# Substitutions in a minibinder against a bacterial HIT domain-containing protein

The target was a bacterial HIT domain-containing protein, a member of the histidine triad family. Its binding site consisted mostly of loops, with contributions from helices and strands, and mixed hydrophobic side chains with polar groups.

Target sequence: MAIDVNNPCLFCNLPKNLPIQAENDLAFAVYDGFPVSPAHVLVIPKRHVANYFDLTSDELAAIQDLLVIMKKQVDEKFHPDGYNVGVNVGEPAGQSVFHVHVHLIPRYKGDVANPRGGVRGVIPSKQKY

The starting design was a helical minibinder of 63 residues: QFDLEEFKSMFIFQAFLAKMIGDKEAYKKFKEALEKAKTEEEAEKYYDEIYDLYEEFRKKFAI

Predicted complex (target, then binder):
């Protein structure tokens, strides 16, 4: 593992022994270091880019390809009942590492009492409807 | 339920973060968990032992 003091980005300096679950030319996938559910995956562009909306079309396609690949692998091994896919863009939306990472979060029946609303829960008082 | 590879990824990721901030005690604990957990059952046991540590460690990061 080499830390670049001029670029201290966590995702640019991940240790070489971290298992890469899937990879293509422009992106890679790893299990989250702080998972919220079994098989919580991050899909990450290789380029250091902070804002999801600054991704190129090729990078978006590469990320989507890995989301599909990882969903298949996770389905086969963990058998989740559903998924949430999301990205935090900017500090007010909860982005704490300023290198794009797309969350693939497997969901399992009963993991919360009432999952209705899904991603609306980013504003917790507005999740239930 | 997490599998062995997921536990290993957690330990590696958390040891790396500990090293980045210079927390030598945390680094040692996460690295020890990685090196000693050879089964899912052992990894889950180490994960349970480090859960409070990773909560405190997350609060130390400005990320």
């Amino acid at each position: 593992m080499a830390i670049d003091v001029n670029n201290p980005c966590l995702f640019c300096n991940l240790p070489k022994n971290l298992p890469i679950q899937a990879e293509n030319d422009l992106a890679f996938a790893v299990y989250d270091g702080f998972p919220v559910s079994p098989a919580h995956v991050l899909v990450i562009p290789k380029r250091h880019v902070a804002n999801y909306f600054d991704l190129t079309s090729d990078e978006l396609a590469a990320i989507q390809d890995l989301l599909v690949i990882m969903k298949k692998q996770v389905d086969e091994k963990f058998h989740p009942d559903g998924y949430n896919v999301g990205v935090n863009v900017g500090e007010p939306a909860g982005q704490s590492v300023f290198h794009v990472h797309v969350h693939l979060i497997p969901r399992y029946k009963g993991d919360v009492a009432n999952p209705r609303g899904g991603v609306r829960g980013v504003i917790p008082s507005k999740q239930k409807y | 339920q997490f599998d062995l590879e997921e536990f290993k990824s957690m330990f590696i990721f958390q040891a790396f973060l500990a090293k980045m901030i210079g927390d030598k005690e945390a680094y040692k604990k996460f690295k020890e968990a990685l090196e000693k957990a050879k089964t899912e059952e052992e990894a889950e046991k180490y994960y349970d032992e480090i859960y409070d540590l990773y909560e405190e460690f997350r609060k130390k990061f400005a990320i």

All structures and binding effects described here were computed, and none was measured. Each mutant was made from the working design, meaning the best design so far, and compared with it.

1. The first mutant had lysine in place of Glu6, in the binder's first helix. The glutamate lay against target Tyr31 and Phe78 and hydrogen-bonded to the backbone of Ala39. The substitution was predicted to be a large setback and was discarded. No reliable pose emerged, so the reason had to be inferred: a carboxylate can accept a hydrogen bond from a backbone NH, whereas lysine's positively charged amine cannot.

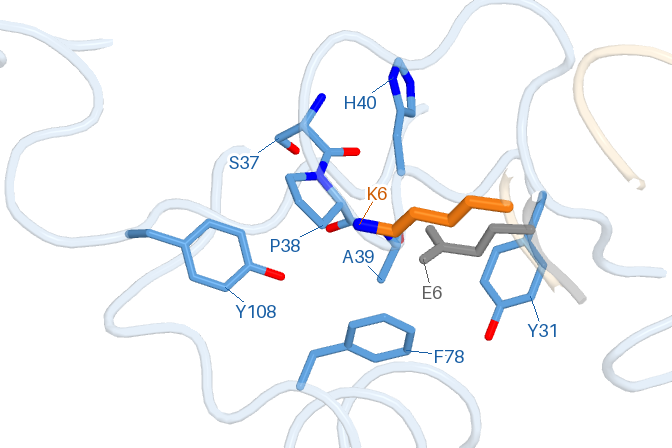
Lysine in place of Glu6, overlaid on the earlier pose near target Tyr31, Ala39 and Phe78, with the old side chain gray, the new one orange and target residues blue. Dashes in these pictures mark polar contacts in a single prediction; the discussion ignores those that don't recur across predictions.

2. Farther along that helix, lysine was put in place of Phe16, whose ring touched target Met1, Ile3, Leu10, Asn13 and Pro15. This mutant was dropped, with weaker predicted binding. It could not be placed on the target with confidence. A charged amine is costly to remove from water and probably suited this largely nonpolar patch poorly.

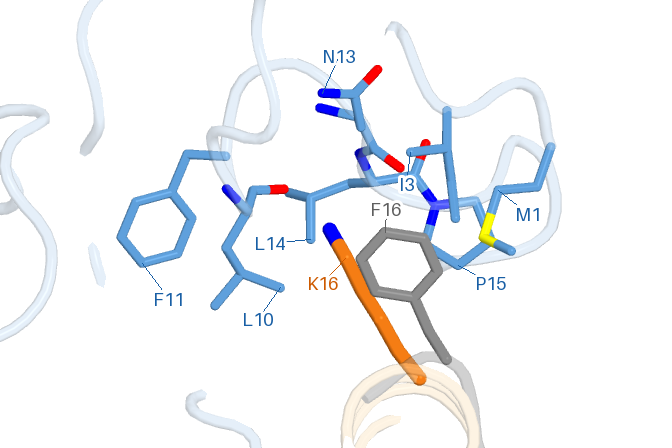
Lysine in place of Phe16, overlaid on the earlier pose near target Ile3, Leu10 and Pro15.

3. Isoleucine went in place of Ser9, a first-helix residue that rested on target Tyr31 and hydrogen-bonded to its backbone. With this substitution, the binder was expected to bind worse, so serine stayed. The mutant's pose was uncertain, but the larger, branched side chain may have lacked room where the helix approached the target.

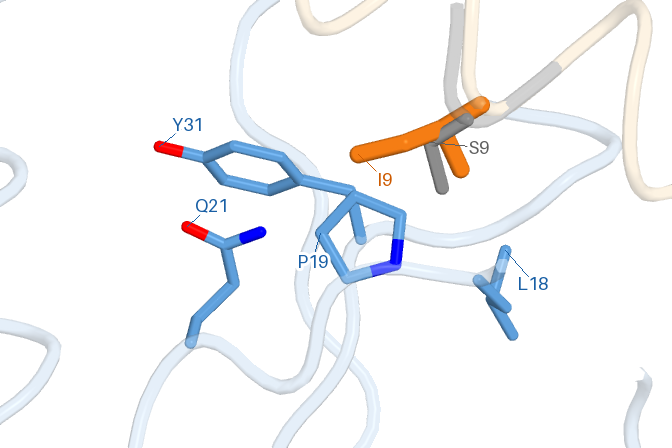
Isoleucine in place of Ser9, with target Leu18, Pro19 and Tyr31.

4. This mutant carried glycine in place of Glu5, which sat in the first helix and only grazed target Pro19 and Gln21. The substitution was likely a wash and was not kept. Gly5 brushed target Tyr31, and binder Lys19 lost contact with target Met1. The glutamate apparently contributed little.

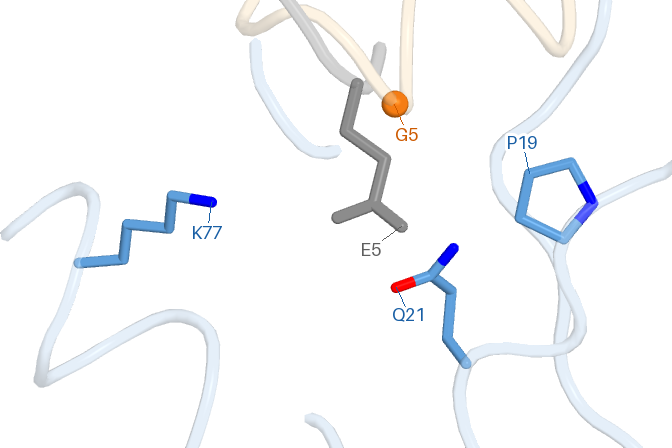
Glycine in place of Glu5, with target Pro19, Gln21 and Lys77.

5. Arginine was then put in place of Glu5, again replacing a marginal contact with target Pro19 and Gln21. The mutant was set aside because its computed binding was worse. It gave no dependable pose. Since glycine had been tolerated, losing the acid was an unlikely cause; arginine's bulk, or its positive charge near target Lys77, was more plausible.

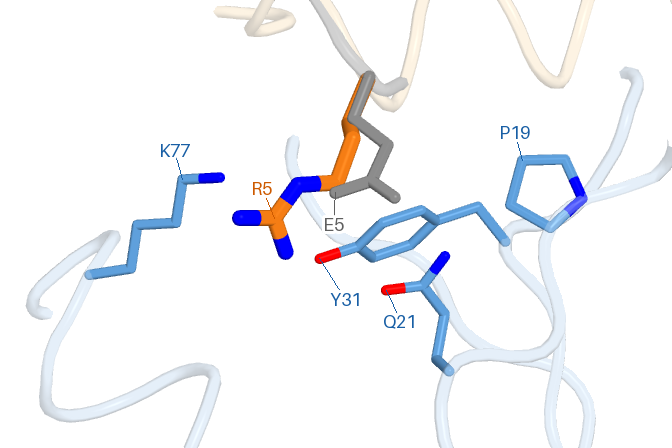
Arginine in place of Glu5, overlaid on the earlier pose near target Pro19, Tyr31 and Lys77.

6. Methionine stood in place of Phe13, whose ring reached from the first helix to target Leu10, Phe11, Leu14, Leu18 and Gly33. With this change, the binder was predicted to bind about equally well, and phenylalanine was retained. Met13 touched only target Gly33. Binder Ser9 also lost its hydrogen bond, while binder Phe16 and Lys19 parted from target Asn13 and Met1, respectively. The contacts did not explain why these losses cost so little.

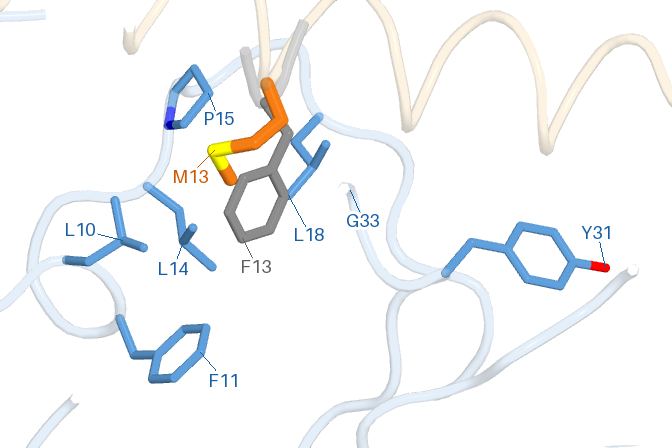
Methionine in place of Phe13, with target Leu10, Phe11, Leu14, Leu18 and Gly33.

7. Lysine was tried in place of Ser9, the small residue bonded to the backbone of target Tyr31. This was likely a major setback, and the working design stood. No trustworthy pose was obtained. As with isoleucine, crowding was a reasonable explanation, perhaps compounded here by burying a charge.

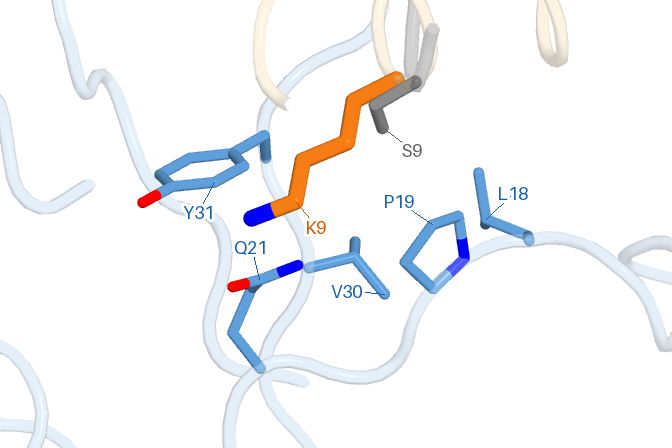
Lysine in place of Ser9, overlaid on the earlier pose near target Leu18, Val30 and Tyr31.

8. Phenylalanine went in place of Gln14, a first-helix residue that hydrogen-bonded to the backbone of target Gly33 and leaned on Phe34. The mutant was rejected, with far weaker predicted binding. Its position on the target was unresolved. A phenyl ring cannot reproduce the amide's hydrogen bond, which probably mattered more than any chance of aromatic packing.

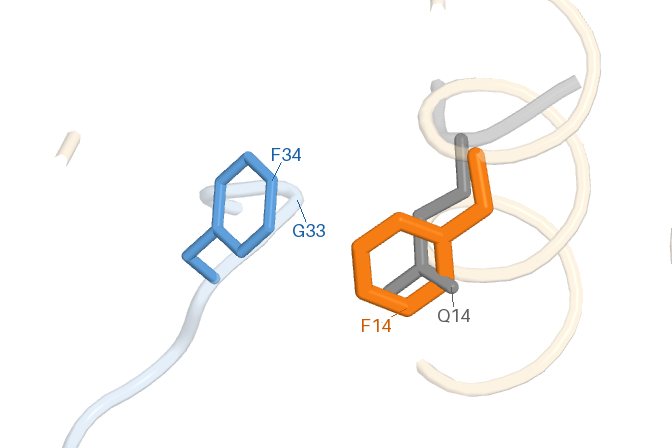
Phenylalanine in place of Gln14, with target Gly33 and Phe34.

9. In the third helix, valine was put in place of Tyr54, which lay against target Phe34. With valine there, the binder was expected to bind better, and this mutant became the working design. Val54 still touched target Phe34, although the hydrogen bond from binder Ser9 to target Tyr31 and the contact from binder Lys19 to target Met1 disappeared. The contacts offered no clear reason for the gain; a smaller side chain may have eased the fit around target Phe34.

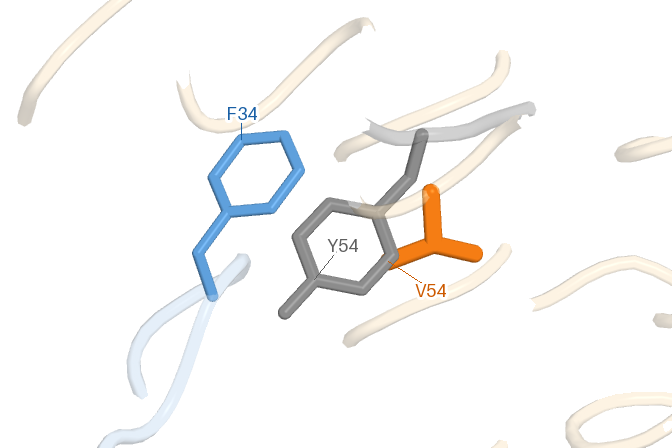
Valine in place of Tyr54, with target Phe34.

10. The next mutant had phenylalanine in place of Ile63, the binder's C-terminal loop residue, which touched target Phe34 in the working design. The substitution was predicted to be an improvement and was carried forward alongside Val54. Phe63 contacted target Leu10, Phe11, Asp32, Phe34, Leu42, Val97 and His101. The larger ring seemed to fill a mostly hydrophobic pocket, outweighing the loss of a hydrogen bond from the backbone of binder Phe61 to target Ser96.

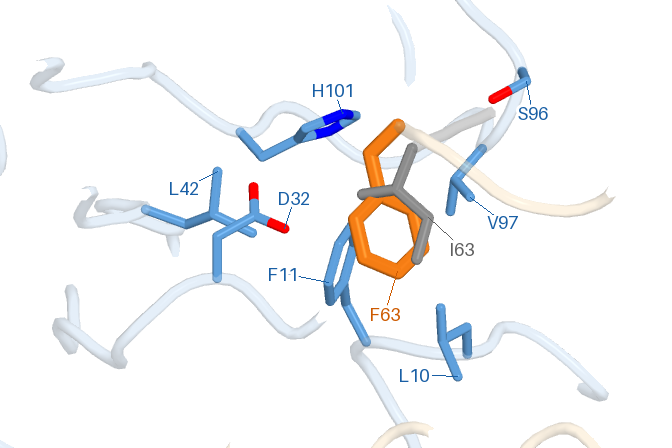
Phenylalanine in place of Ile63, with target Leu10, Phe11, Leu42, Val97 and His101.

11. Leucine stood in place of Phe16, which now covered target Met1, Leu10, Asn13 and Pro15. The mutant was dropped, as its modelled binding was far worse. Leu16 reached only target Ile3 and Leu10. Binder Glu5 and Ser9 gained contact with target Tyr31, and binder Lys8 with target Pro19. However, binder Phe2 left target Ser37, binder Phe63 left target Leu10, and the backbone of binder Ala62 lost its hydrogen bond to target Ser96. Together with the lysine result, this suggested that the broad ring helped seat the binder in a way that hydrophobicity alone could not.

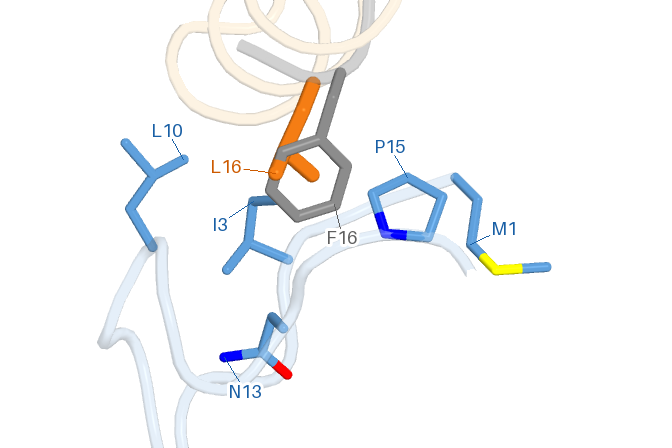
Leucine in place of Phe16, with target Met1, Ile3, Leu10, Asn13 and Pro15.

12. Asparagine in place of Gln14 kept the amide that had met target Gly33 and Phe34 but shortened its reach by one carbon. With this substitution, the binder was predicted to bind far worse, so glutamine remained. No convincing pose was found. This mutant and the phenylalanine one together implied that the position needed both a hydrogen-bonding group and the length to deliver it to the target backbone.

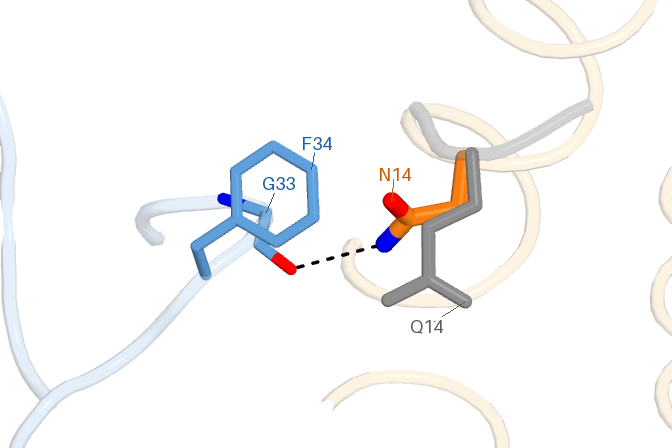
Asparagine in place of Gln14, with target Gly33 and Phe34.

13. Glutamate went in place of Ser9, which by now only skimmed target Leu18, Pro19 and Tyr31. The substitution was likely a severe setback and was not adopted. Its contacts could not be reliably assigned. Serine's hydrogen bond was already absent, so limited space best explained why hydrophobic, positive and negative replacements had all fared poorly.

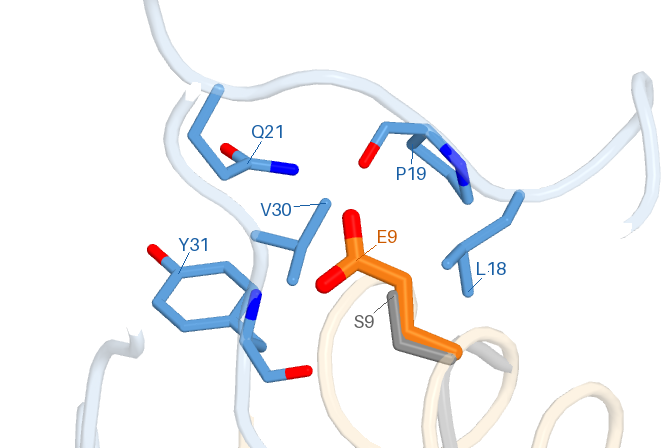
Glutamate in place of Ser9, overlaid on the earlier pose near target Leu18, Pro19 and Tyr31.

14. In the binder's N-terminal loop, threonine was put in place of Asp3, which touched target Lys77 and Phe78 and formed a salt bridge with the lysine. The mutant showed no clear predicted gain or loss, and aspartate stayed. Of those partners, Thr3 kept only Phe78. Meanwhile, binder Ala62 met target Phe34, and the backbone of binder Phe63 hydrogen-bonded to target His103. Either the salt bridge was worth little or these distant gains offset its loss.

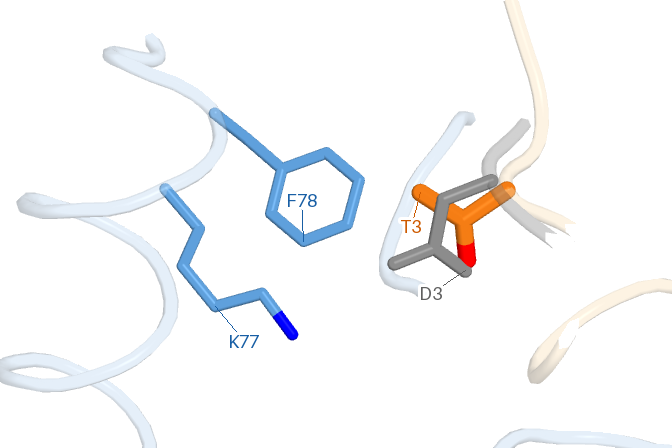
Threonine in place of Asp3, with target Lys77 and Phe78.

15. Threonine was tried in place of Glu5, which in this working design rested on target Pro19 and hydrogen-bonded to Gln21. With this change, the binder was expected to bind better, and Thr5 joined Val54 and Phe63 in the working design. Thr5 lay against target Pro19 and Tyr31, and the backbone of binder Phe63 gained a hydrogen bond to target His103. Compact threonine probably supplied packing that glycine could not, without arginine's length or charge.

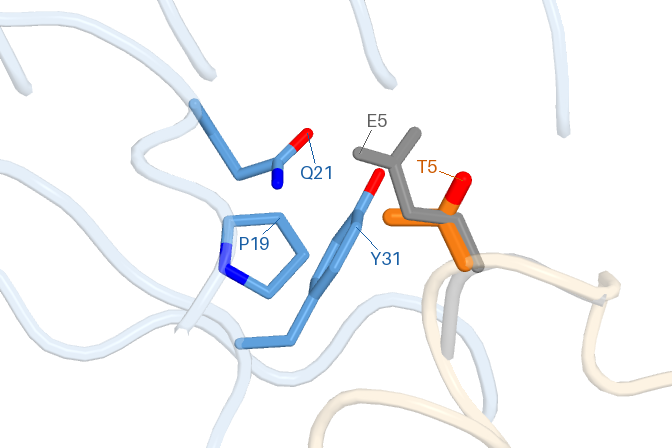
Threonine in place of Glu5, with target Pro19, Gln21 and Tyr31.

16. Tyrosine in place of Val54 restored the starting residue where valine now made only a glancing contact with target Phe34. The reversal was predicted to be a setback, so valine was kept. Tyr54 made fuller contact with target Phe34, showing that added contact need not improve predicted binding. Its bulk may have hindered neighboring binder residues around that ring.

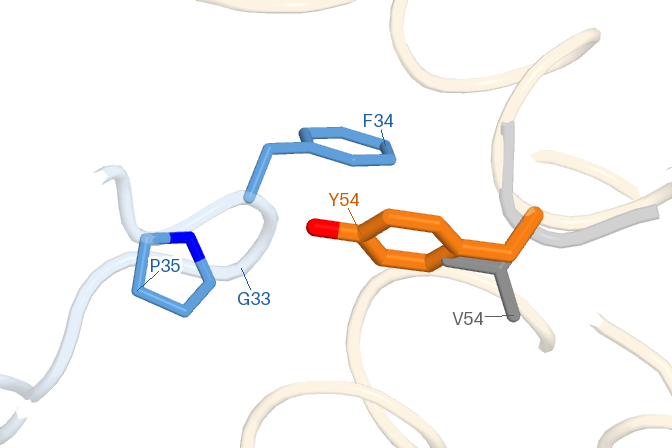
Tyrosine in place of Val54, with target Gly33, Phe34 and Pro35.

The best design overall was mutant 15, with threonine in place of Glu5, valine in place of Tyr54 and phenylalanine in place of Ile63. It was predicted to bind far better than the starting design, and its interface was modelled with confidence.

Final sequence: QFDLTEFKSMFIFQAFLAKMIGDKEAYKKFKEALEKAKTEEEAEKYYDEIYDLVEEFRKKFAF

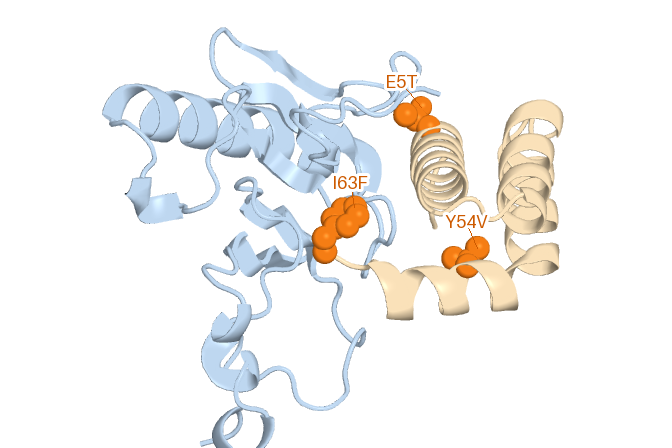
The final complex, with the target pale blue, the binder pale orange and the side chains that differ from the start as orange spheres.

Against this target, the predictions favored a first helix that combined hydrogen bonds to the target backbone with aromatic packing. Binder Glu6 supplied a carboxylate for target Ala39, binder Gln14 a sufficiently long amide for target Gly33, and binder Phe16 a broad ring for target Leu10, Asn13 and Pro15. At the binder's C-terminus, phenylalanine was preferred to isoleucine for the pocket lined by target Phe11, Leu42, Val97 and His101.

Elsewhere on the binder, compact side chains were favored: threonine at position 5, serine at 9 and valine at 54. Position 13 tolerated methionine and position 3 threonine, without gain. The predictions argued against larger or charged residues at 9, lysine at 6, arginine at 5, asparagine or phenylalanine at 14, leucine or lysine at 16, and tyrosine at 54.